The target is the ferredoxin subunit of a non-heme iron oxygenase from Gammaproteobacteria.

Target sequence: MTSKTPGKKPAEPLGEFTRFCPLADVPAGTRKALKMGDSWVLVINANDRLFAVAGLCSHQAKPLLNGRVRNCRITCPVHGARFDLATGEALDLPATKPIATYDLRVVDGWIEVCL

Starting antibody Fv, numbered sequentially along each chain: VH: QVQLQESGPGLVAPSQSLSITCTVSGFSLTDYVVNWVRQPPGKGLEWLGMIWNEGDTYYNSALKSRLSISKDNSKSQVFLKMNSLHTDDTARYYCARQQFKALDYWGQGTTVTVSS VL: DIVLTQSPASLSASVGETVTITCRASGNANDLVAWYQQKQGKSPQLLVYYATTLADGVPSRFSGSGSGTQYSLKINSLQPDDFGSYYCQHQDDISTFGGGTKLEIK

This is the structural model for those sequences.
């Protein structure tokens, strides 16, 4: 018998994972952005590590999709602010606030994201 | 077509150093992580280490004091160096490309024999 | 560091049989488990990644399963070409292999 019983945990609500895309769509060195509910979500495969972050820069809400990724950091292509992909931390002016990061998992060949 | 090919010295004396070159084609070392794995004769696979796109390296904790992995992206080459060889380091040495936390393409391997 | 205990170490089976090979991790592997086949004298070939996803070109009679600390590779309807050695691997920032399973014709 191999059932999980997640309802026995603390009363605080558990995050809900939603399918984002097939894992095979995001091979090493690539990324994909999708709108999930009211939020743009950017999934990035950097150094064969998957990250899920806000699709918009925290400075003036500009798209991050085409930002350069290096050393697990993404550069906003409009204003040049960098963000750490693991933490969302803003690393350079003009951005001073972090971008959202989301929990991510791979289940049955799909990337799933928890907003 | 993705290919990896190892080239090594064949025979090396104990206490000396091993250098092996992995030449890759069909993909860029700026996009993929490359791993080194060895297999002693008649035994299982042993992970040695990996090198990330930007050059950061990770090593098998039991071997890391003797290992050095480097690369030259422009030559499509990854290098393995192992110091202070023992006869127990006799093995077939492989390089392999990483994708989705697995090794999807392997070289044919090169045999290194450590003996007097 | 995660240690993988693979069992059995060797297994004899006939063509047409179904076999299962197991891989137990010393801690939660988070489905970062791959399976490889190695035929005599050849390089390993990837069968399964992320615990359950078949690699391109791998026949559907191979399947991976498991979660947490317990993972399995199942081979249905063994073919003559399936005999050889099988390895599990956990891959994160560092990697480890299981000890291997030699699958021999009975």
């Amino acid at each position: 018998m191999t059932s999980k019983t997640p309802g026995k945990k603390p009363a605080e609500p558990l995050g809900e994972f939603t399918r984002f895309c097939p894992l095979a769509d995001v091979p090493a060195g690539t990324r994909k952005a999708l709108k999930m509910g009211d939020s743009w979500v950017l999934v990035i495969n950097a150094n064969d590590r998957l990250f899920a972050v806000a699709g918009l820069c925290s400075h003036q809400a500009k798209p991050l999709l085409n930002g350069r990724v290096r050393n697990c950091r993404i550069t906003c292509p409009v204003h040049g602010a960098r963000f750490d992909l693991a933490t969302g931390e803003a690393l350079d002016l003009p951005a001073t606030k972090p971008i959202a990061t989301y929990d991510l998992r791979v289940v049955d060949g799909w990337i799933e994201v928890c907003l | 077509q993705v290919q990896l090919q190892e080239s090594g010295p064949g025979l090396v004396a104990p206490s000396q150093s091993l250098s092996i070159t992995c030449t890759v084609s069909g993909f860029s070392l700026t996009d993929y992580v490359v791993n080194w794995v060895r297999q002693p004769p008649g035994k299982g696979l042993e992970w040695l280490g990996m090198i990330w796109n930007e050059g950061d390296t990770y090593y098998n904790s039991a071997l890391k004091s003797r290992l050095s992995i480097s690369k030259d992206n422009s030559k499509s080459q990854v290098f393995l160096k192992m110091n202070s060889l023992h006869t127990d380091d006799t093995a077939r040495y492989y390089c392999a490309r990483q994708q989705f936390k697995a090794l999807d393409y392997w070289g044919q391997g090169t045999t290194v024999t450590v003996s007097s | 560091d995660i240690v993988l205990t693979q069992s059995p170490a060797s297994l004899s089976a006939s063509v047409g049989e179904t076999v299962t090979i197991t891989c137990r991790a010393s801690g939660n592997a988070n489905d970062l488990v791959a399976w490889y086949q190695q035929k005599q004298g050849k390089s390993p070939q990837l069968l399964v990644y992320y615990a359950t996803t078949l690699a391109d070109g791998v026949p559907s009679r191979f399947s991976g399963s498991g979660s947490g600390t317990q993972y399995s590779l199942k081979i249905n309807s063994l073919q003559p070409d399936d005999f050889g050695s099988y390895y599990c691997q956990h891959q994160d920032d560092i990697s480890t292999f299981g000890g291997g399973t030699k699958l021999e014709i009975k």

All structures here are computed, and the effect of each replacement is inferred from those predictions rather than measured.

## Mutant 1

Problem: Are VH Tyr58Phe and Phe100Trp, with VL Tyr50Glu and Asp93Glu, expected to increase affinity for the target?

Solution: No; a large decrease is expected. In the starting design, VH Phe100 rests against target Leu23, Ala24, Val26 and Pro27, and VL Tyr50 against target Leu23 and Val106. VL Asp93 forms a salt bridge with target Arg49, which VH Tyr58 grazes. The mutant has no reliable placement. Charged glutamate may suit the hydrophobic patch poorly, but no replacement is isolated.

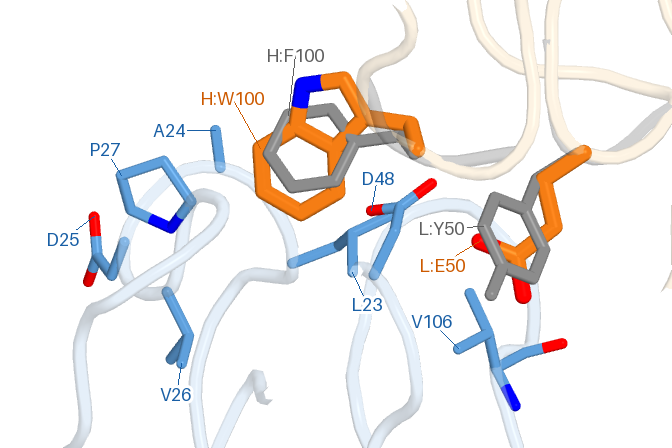
VH Phe100Trp and VL Tyr50Glu overlaid on the earlier pose near target Leu23, Pro27 and Val106, with old side chains gray, new ones orange and target residues blue. Here and below, any dashes link polar atoms that lie close in one sampled model; the discussion ignores those that don't recur across predictions.

## Mutant 2

Problem: Could you tell me whether VH Lys101Asp tends to improve or spoil predicted binding?

Solution: It tends to spoil it badly. VH Lys101 makes a backbone hydrogen bond to target Asp48, and with aspartate the complex becomes uncertain. The two neighbouring negative charges probably repel.

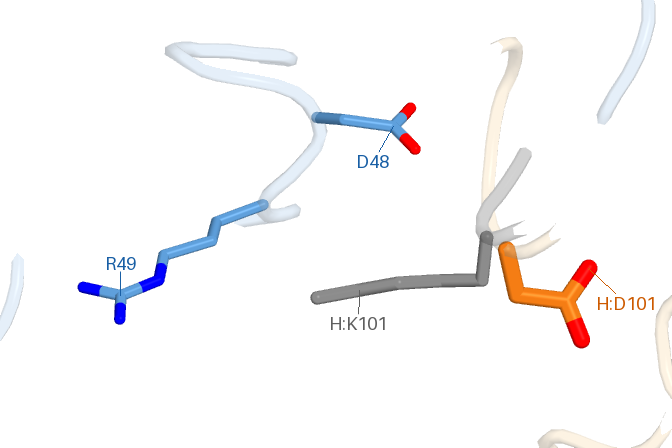
VH Lys101Asp overlaid on the earlier pose, with target Asp48 and Arg49.

## Mutant 3

Problem: Does VL Asp31Thr represent an improvement in predicted binding?

Solution: No; it is neither better nor worse. The aspartate has no stable target contact, and threonine only brushes target Val106. Elsewhere, VH Glu54 and Gln99 stop packing against target Asn71 and Pro27, respectively, at no apparent net cost. The replacement is not kept.

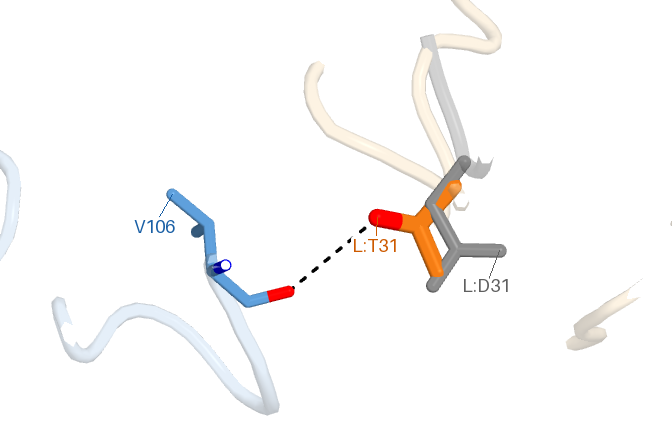
VL Asp31Thr with target Val106.

## Mutant 4

Problem: Could you say whether VH Glu54Ser and Phe100Met, with VL Tyr50Arg and Asp93Tyr, are favourable for binding?

Solution: No, they are predicted to be very unfavourable. Two aromatic rings leave the patch around target Leu23, and the salt-bridge partner of target Arg49 goes. So does VH Glu54, which hydrogen-bonds to target Asn47 and the backbone of Asn71. Any of these could explain why no dependable pose remains.

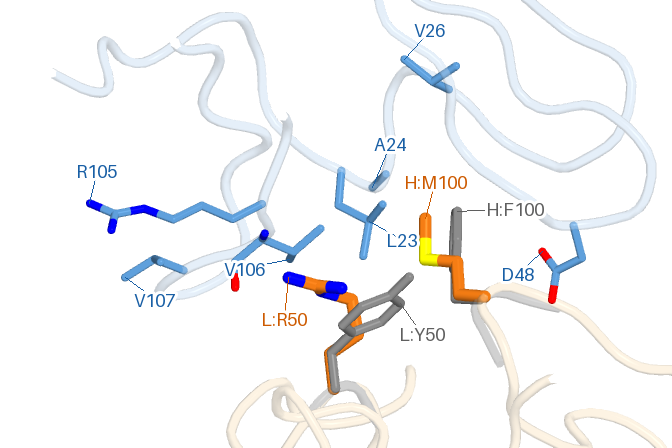
VH Phe100Met and VL Tyr50Arg overlaid on the earlier pose, with target Leu23, Val26 and Val106.

## Mutant 5

Problem: Is VH Gln99Val expected to increase affinity?

Solution: No; a steep decrease is expected. The glutamine lies against target Pro27 and hydrogen-bonds to the backbone of target Ala28. With valine, the binder finds no convincing position. Its short, branched, nonpolar side chain offers no hydrogen bond and may also distort CDR-H3, the third VH binding loop.

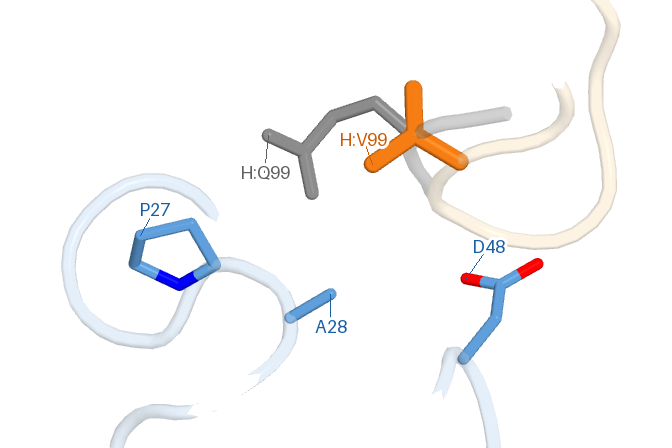
VH Gln99Val with target Pro27, Ala28 and Asp48.

## Mutant 6

Problem: Do VH Val33Leu and Phe100Tyr, with VL Thr53Asn and Asp93Thr, tend to improve or spoil predicted binding?

Solution: They tend to spoil it severely. Beforehand, VH Val33 touches target Asn47 and VL Thr53 skims target Gly109; afterwards, the pose is unreliable. Crowding by leucine or loss of the salt bridge to target Arg49 might contribute, but the four effects cannot be separated.

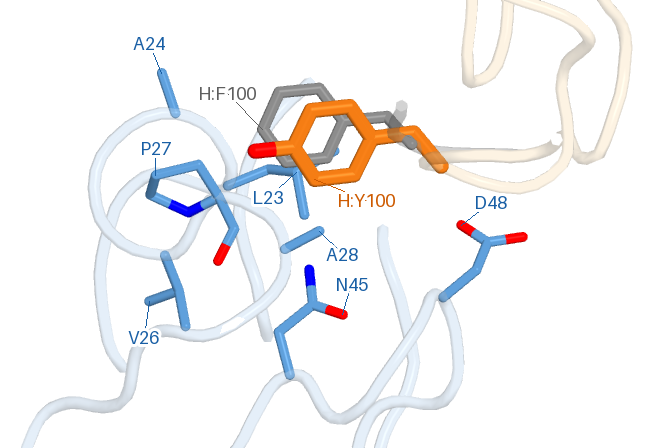
VH Phe100Tyr with target Leu23, Ala24, Val26 and Pro27.

## Mutant 7

Problem: Do VH Tyr32Phe and Phe100Pro, with VL Tyr50Phe and Thr53Ser, represent an improvement in predicted binding?

Solution: No, a large regression, with no trustworthy complex. VH Tyr32, which contacts target Ala28, and VL Tyr50 lose only hydroxyls, and VL Thr53 a methyl. Proline is a plausible, unproven cause: it removes the ring covering target Leu23 and constrains the backbone that hydrogen-bonds to target Asp48.

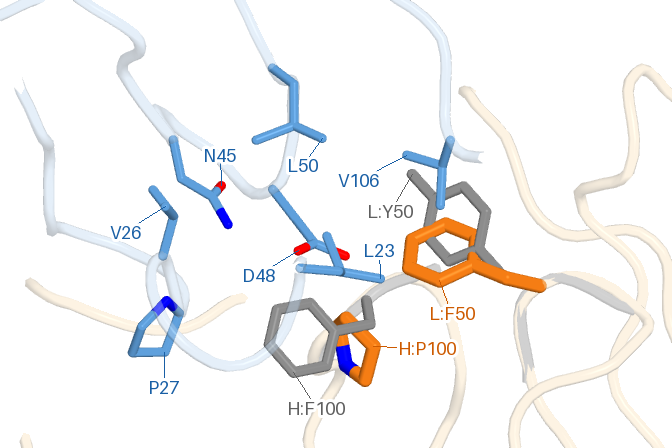
VH Phe100Pro and VL Tyr50Phe overlaid on the earlier pose, with target Leu23, Asp48 and Val106.

## Mutant 8

Problem: Would you say whether VH Glu54Gln is a favourable change?

Solution: No, it is predicted to be strongly unfavourable. Glutamate hydrogen-bonds to target Asn47 and the backbone of Asn71, whereas glutamine yields no settled pose. Their sizes are similar, so the negative charge, or having two oxygens to accept hydrogen bonds, probably matters.

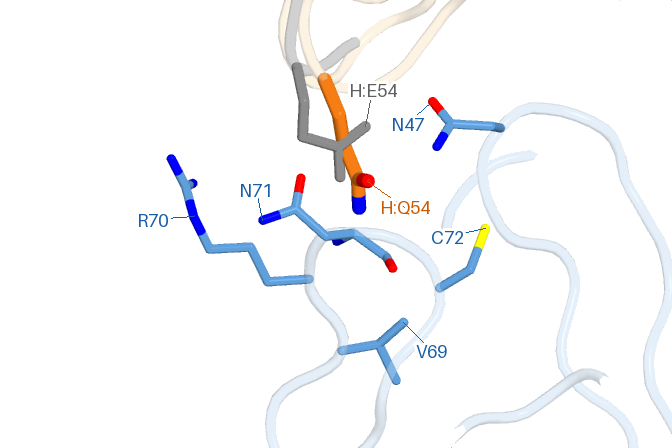
VH Glu54Gln overlaid on the earlier pose, with target Asn47, Arg70 and Asn71.

## Mutant 9

Problem: Is VL Tyr50Lys expected to increase affinity?

Solution: No; a large decrease is expected. The tyrosine covers target Leu23 and Val106, and with lysine the binder's placement is doubtful. A flexible, charged chain is probably a poor substitute for a broad ring on these hydrophobic residues.

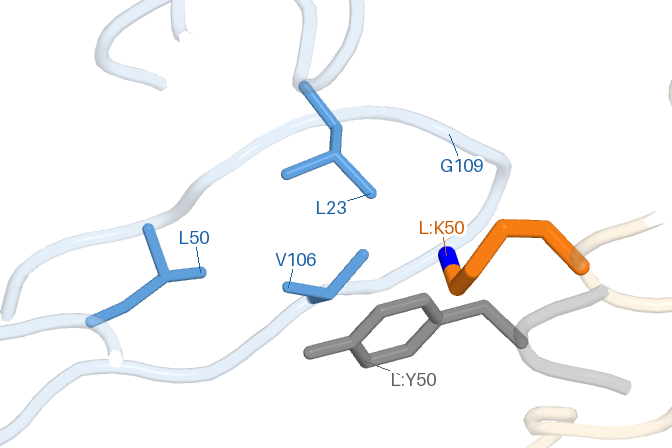
VL Tyr50Lys with target Leu23, Leu50 and Val106.

## Mutant 10

Problem: Please tell me whether VH Asp31Leu, Trp52Lys, Gln98Lys and Gln99Leu tend to improve or spoil predicted binding.

Solution: They tend to spoil it greatly, leaving no credible pose. Originally, VH Asp31 grazes target Ala28 and Gly29, VH Trp52 leans on target Asn47 and Arg49, and VH Gln98 hydrogen-bonds to target Asp48. Leucine at VH 99, like valine, has no polar group for the target Ala28 backbone, though any of the four replacements could be responsible.

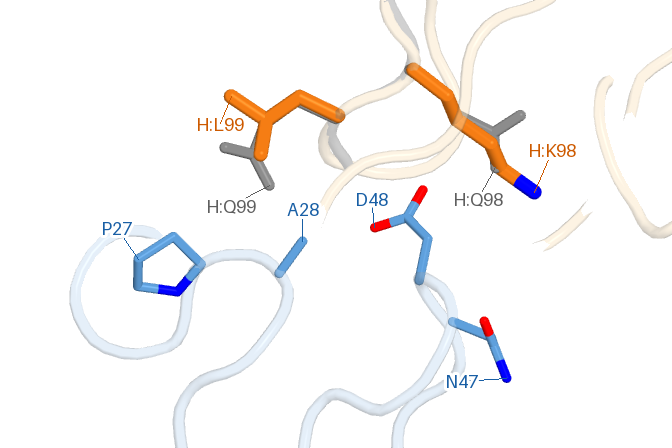
VH Gln99Leu and Gln98Lys overlaid on the earlier pose, with target Pro27, Ala28 and Asp48.

## Mutant 11

Problem: Does VH Phe100Leu represent an improvement in predicted binding?

Solution: No, a major regression. Phenylalanine spans target Leu23, Ala24, Val26 and Pro27, while leucine gives an uncertain complex. Hydrophobicity alone seems insufficient; the site may need a flat ring.

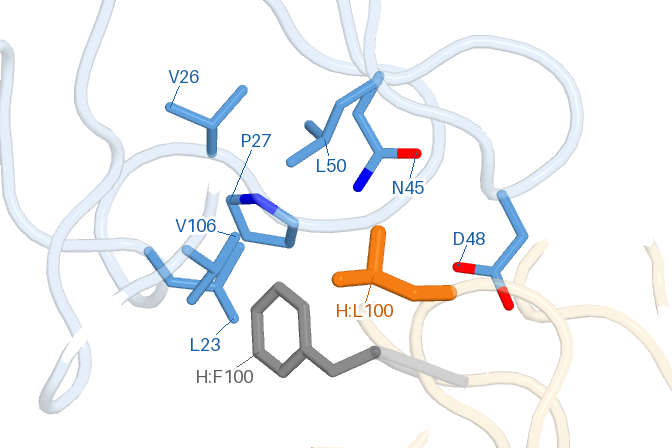
VH Phe100Leu with target Leu23, Val26 and Pro27.

## Mutant 12

Problem: Could you say whether VH Phe100Trp alone is favourable?

Solution: No, it is predicted to be highly unfavourable. Tryptophan remains aromatic, yet cannot be placed reliably on the surface beside target Leu23 that phenylalanine occupies. Its double ring may be too bulky. This replacement could by itself account for the result of mutant 1.

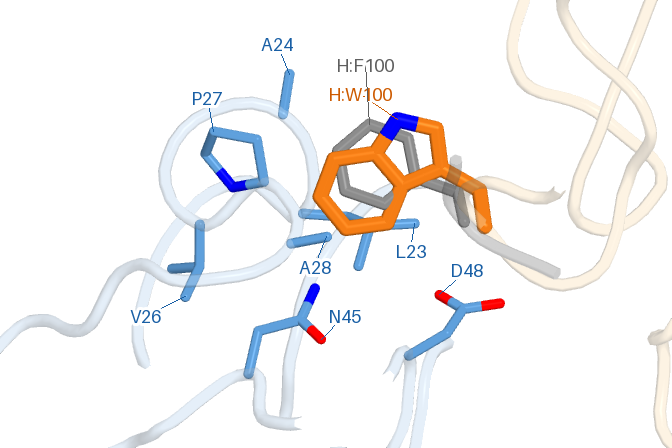
VH Phe100Trp with target Leu23, Ala24, Val26 and Pro27.

## Mutant 13

Problem: Are VH Val33Ser, Asn53Gln, Glu54His and Gln98His expected to increase affinity?

Solution: No; a sharp decrease is expected, with no clear pose. The first three positions surround target Asn47, with VH Asn53 making a backbone hydrogen bond, and the fourth holds target Asp48. Losing VH Glu54 may suffice, as mutant 8 suggests, but it is not isolated here.

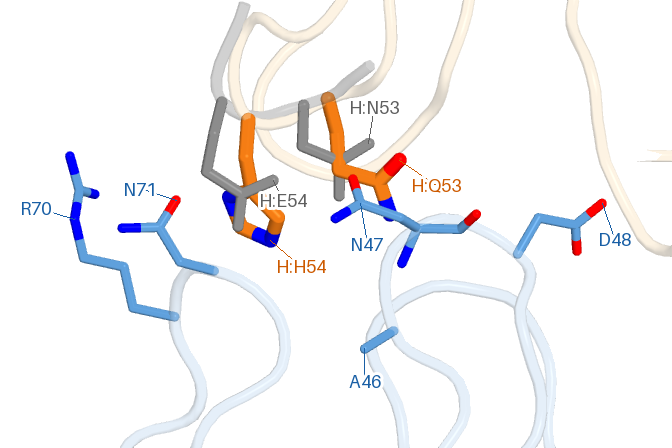
VH Glu54His and Asn53Gln overlaid on the earlier pose, with target Asn47, Asp48 and Asn71.

## Mutant 14

Problem: Do VH Phe100Tyr and Lys101Arg, with VL Tyr49His and Thr52Lys, tend to improve or spoil predicted binding?

Solution: They tend to spoil it badly. Before the change, both VH residues make backbone hydrogen bonds to target Asp48, VL Tyr49 sits against target Leu23, and VL Thr52 just reaches target Asp108. The mutant lacks a dependable pose. Histidine may cover Leu23 less well, but the cause is unresolved.

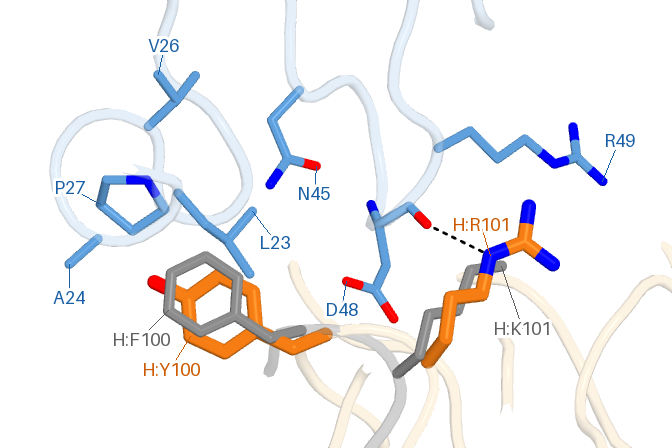
VH Phe100Tyr and Lys101Arg with target Leu23, Asp48 and Arg49.

## Mutant 15

Problem: Do VH Phe100Tyr and Lys101Arg, with VL Thr53Asn and Asp93Asn, represent an improvement in predicted binding?

Solution: Yes, an improvement, and all four pass into the best design so far. The pose shifts. Where threonine only skimmed target Gly109, VL Asn53 packs against target Val106 and hydrogen-bonds to the backbone of Val106, Asp108 and Gly109. An amide, both donor and acceptor, suits such exposed backbone.

VH Tyr100 keeps target Leu23 but leaves Ala24, Val26 and Pro27. VH Arg101 packs against target Asp48 and Arg49, despite sharing the latter's charge, and both VH residues retain their backbone bonds to Asp48. VL Asn93 hydrogen-bonds to target Arg49, while VL Asp92 takes over the salt bridge. VH Trp52 gains target Cys72 and VH Glu54 adds a backbone bond to target Asn47, although packing on target Pro27, Ala28 and Asn71 is lost.

No single replacement earns the credit. Three also appear in mutant 6 or 14, so their companions evidently matter.

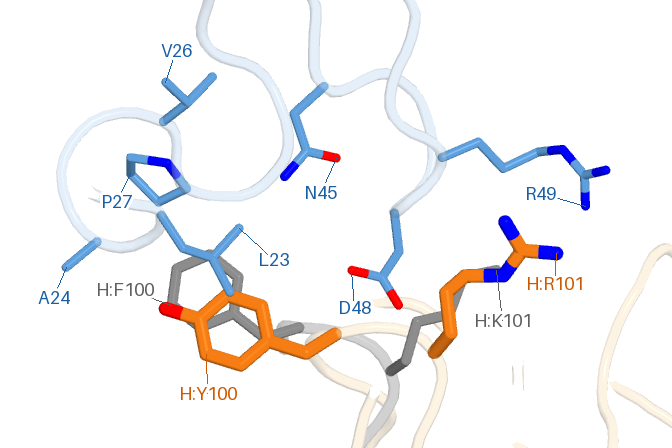
VH Phe100Tyr and Lys101Arg with target Leu23, Pro27, Asp48 and Arg49.

## Mutant 16

Problem: Would you say whether VH Tyr100Ala is favourable in the best design so far?

Solution: No, it is predicted to be very unfavourable. Tyrosine contacts target Leu23 and bonds through the backbone to target Asp48; alanine leaves the pose undetermined. Since alanine could still make that bond, the missing ring is the likelier cause.

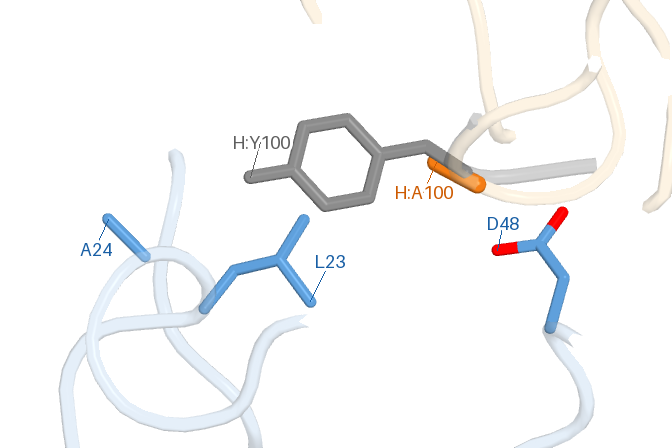
VH Tyr100Ala overlaid on the earlier pose, with target Leu23, Ala24 and Asp48.

## Mutant 17

Problem: Is VH Trp52Asn expected to increase affinity?

Solution: Yes, an increase is expected, making this the best design so far. Tryptophan touches target Asn47, Arg49 and Cys72; asparagine touches only Asn47. VH Val33 also leaves target Asn47, while target Arg49 loses its packing with VH Arg101 and its hydrogen bond with VL Asn93. These losses do not explain the gain, though a small amide may fit this polar loop more easily.

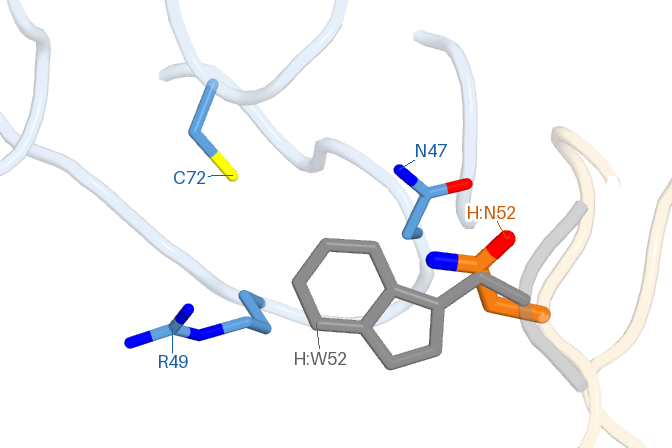
VH Trp52Asn with target Asn47, Arg49 and Cys72.

## Mutant 18

Problem: Could you tell me whether VH Asn53Ile and Asp104Arg, with VL Leu32Ala and Ala55Ser, tend to improve or spoil predicted binding?

Solution: They tend to improve it, and all four are kept. VH Ile53 packs against target Asn47 and preserves the backbone hydrogen bond, just as asparagine did. The other three positions make no lasting target contact before or after. The contacts therefore leave the gain unexplained.

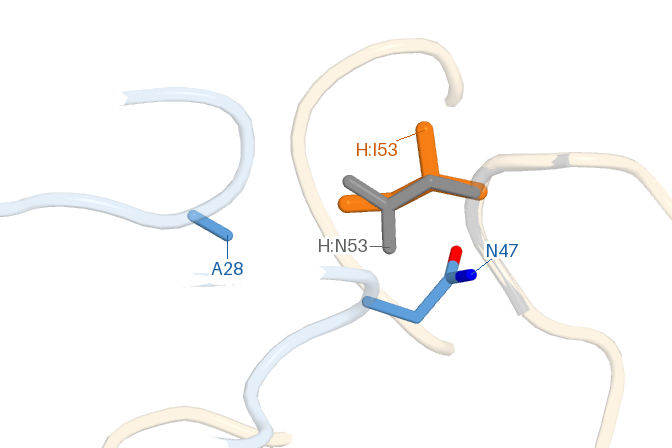
VH Asn53Ile with target Ala28 and Asn47.

## What the predictions favour

Mutant 18, which inherits the replacements of mutants 15 and 17, is the best design overall. It has a confidently modelled interface and is predicted to bind far better than the starting design.

Final sequence: VH: QVQLQESGPGLVAPSQSLSITCTVSGFSLTDYVVNWVRQPPGKGLEWLGMINIEGDTYYNSALKSRLSISKDNSKSQVFLKMNSLHTDDTARYYCARQQYRALRYWGQGTTVTVSS VL: DIVLTQSPASLSASVGETVTITCRASGNANDAVAWYQQKQGKSPQLLVYYATNLSDGVPSRFSGSGSGTQYSLKINSLQPDDFGSYYCQHQDNISTFGGGTKLEIK

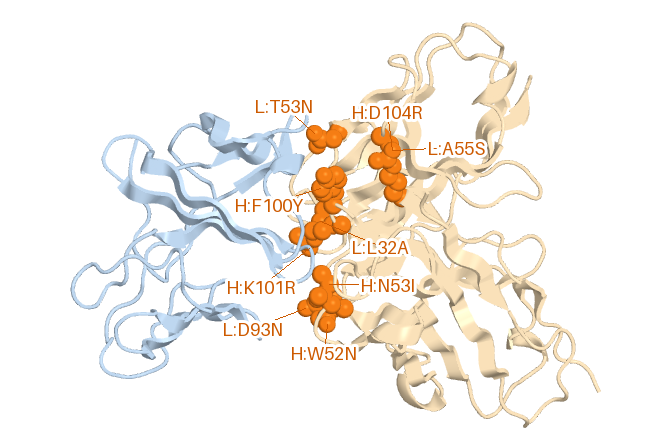
The final complex, with the target pale blue, the binder pale orange and side chains that differ from the start as orange spheres.

On the hydrophobic patch at target Leu23 and Val106, the predictions favour single aromatic rings: tyrosine or phenylalanine at VH 100, and tyrosine at VL 50. Nearby, VL Asn53 supplies an amide for the backbone of target Val106, Asp108 and Gly109.

At the target's Asn47–Arg49 stretch, they favour a mostly polar grip. Asn47 takes a small amide at VH 52, a backbone bond from VH 53 and glutamate at VH 54. Asp48 takes hydrogen bonds from VH Gln98 and the backbone of VH 100 and 101, with a positive side chain at 101. Arg49 pairs with an acidic residue, VL Asp92 in the final design.

The predictions argue against leucine, tryptophan or alanine at VH 100, aspartate at VH 101, valine at VH 99, glutamine at VH 54 and lysine at VL 50, each of which is sharply harmful on its own in the design where it is tried.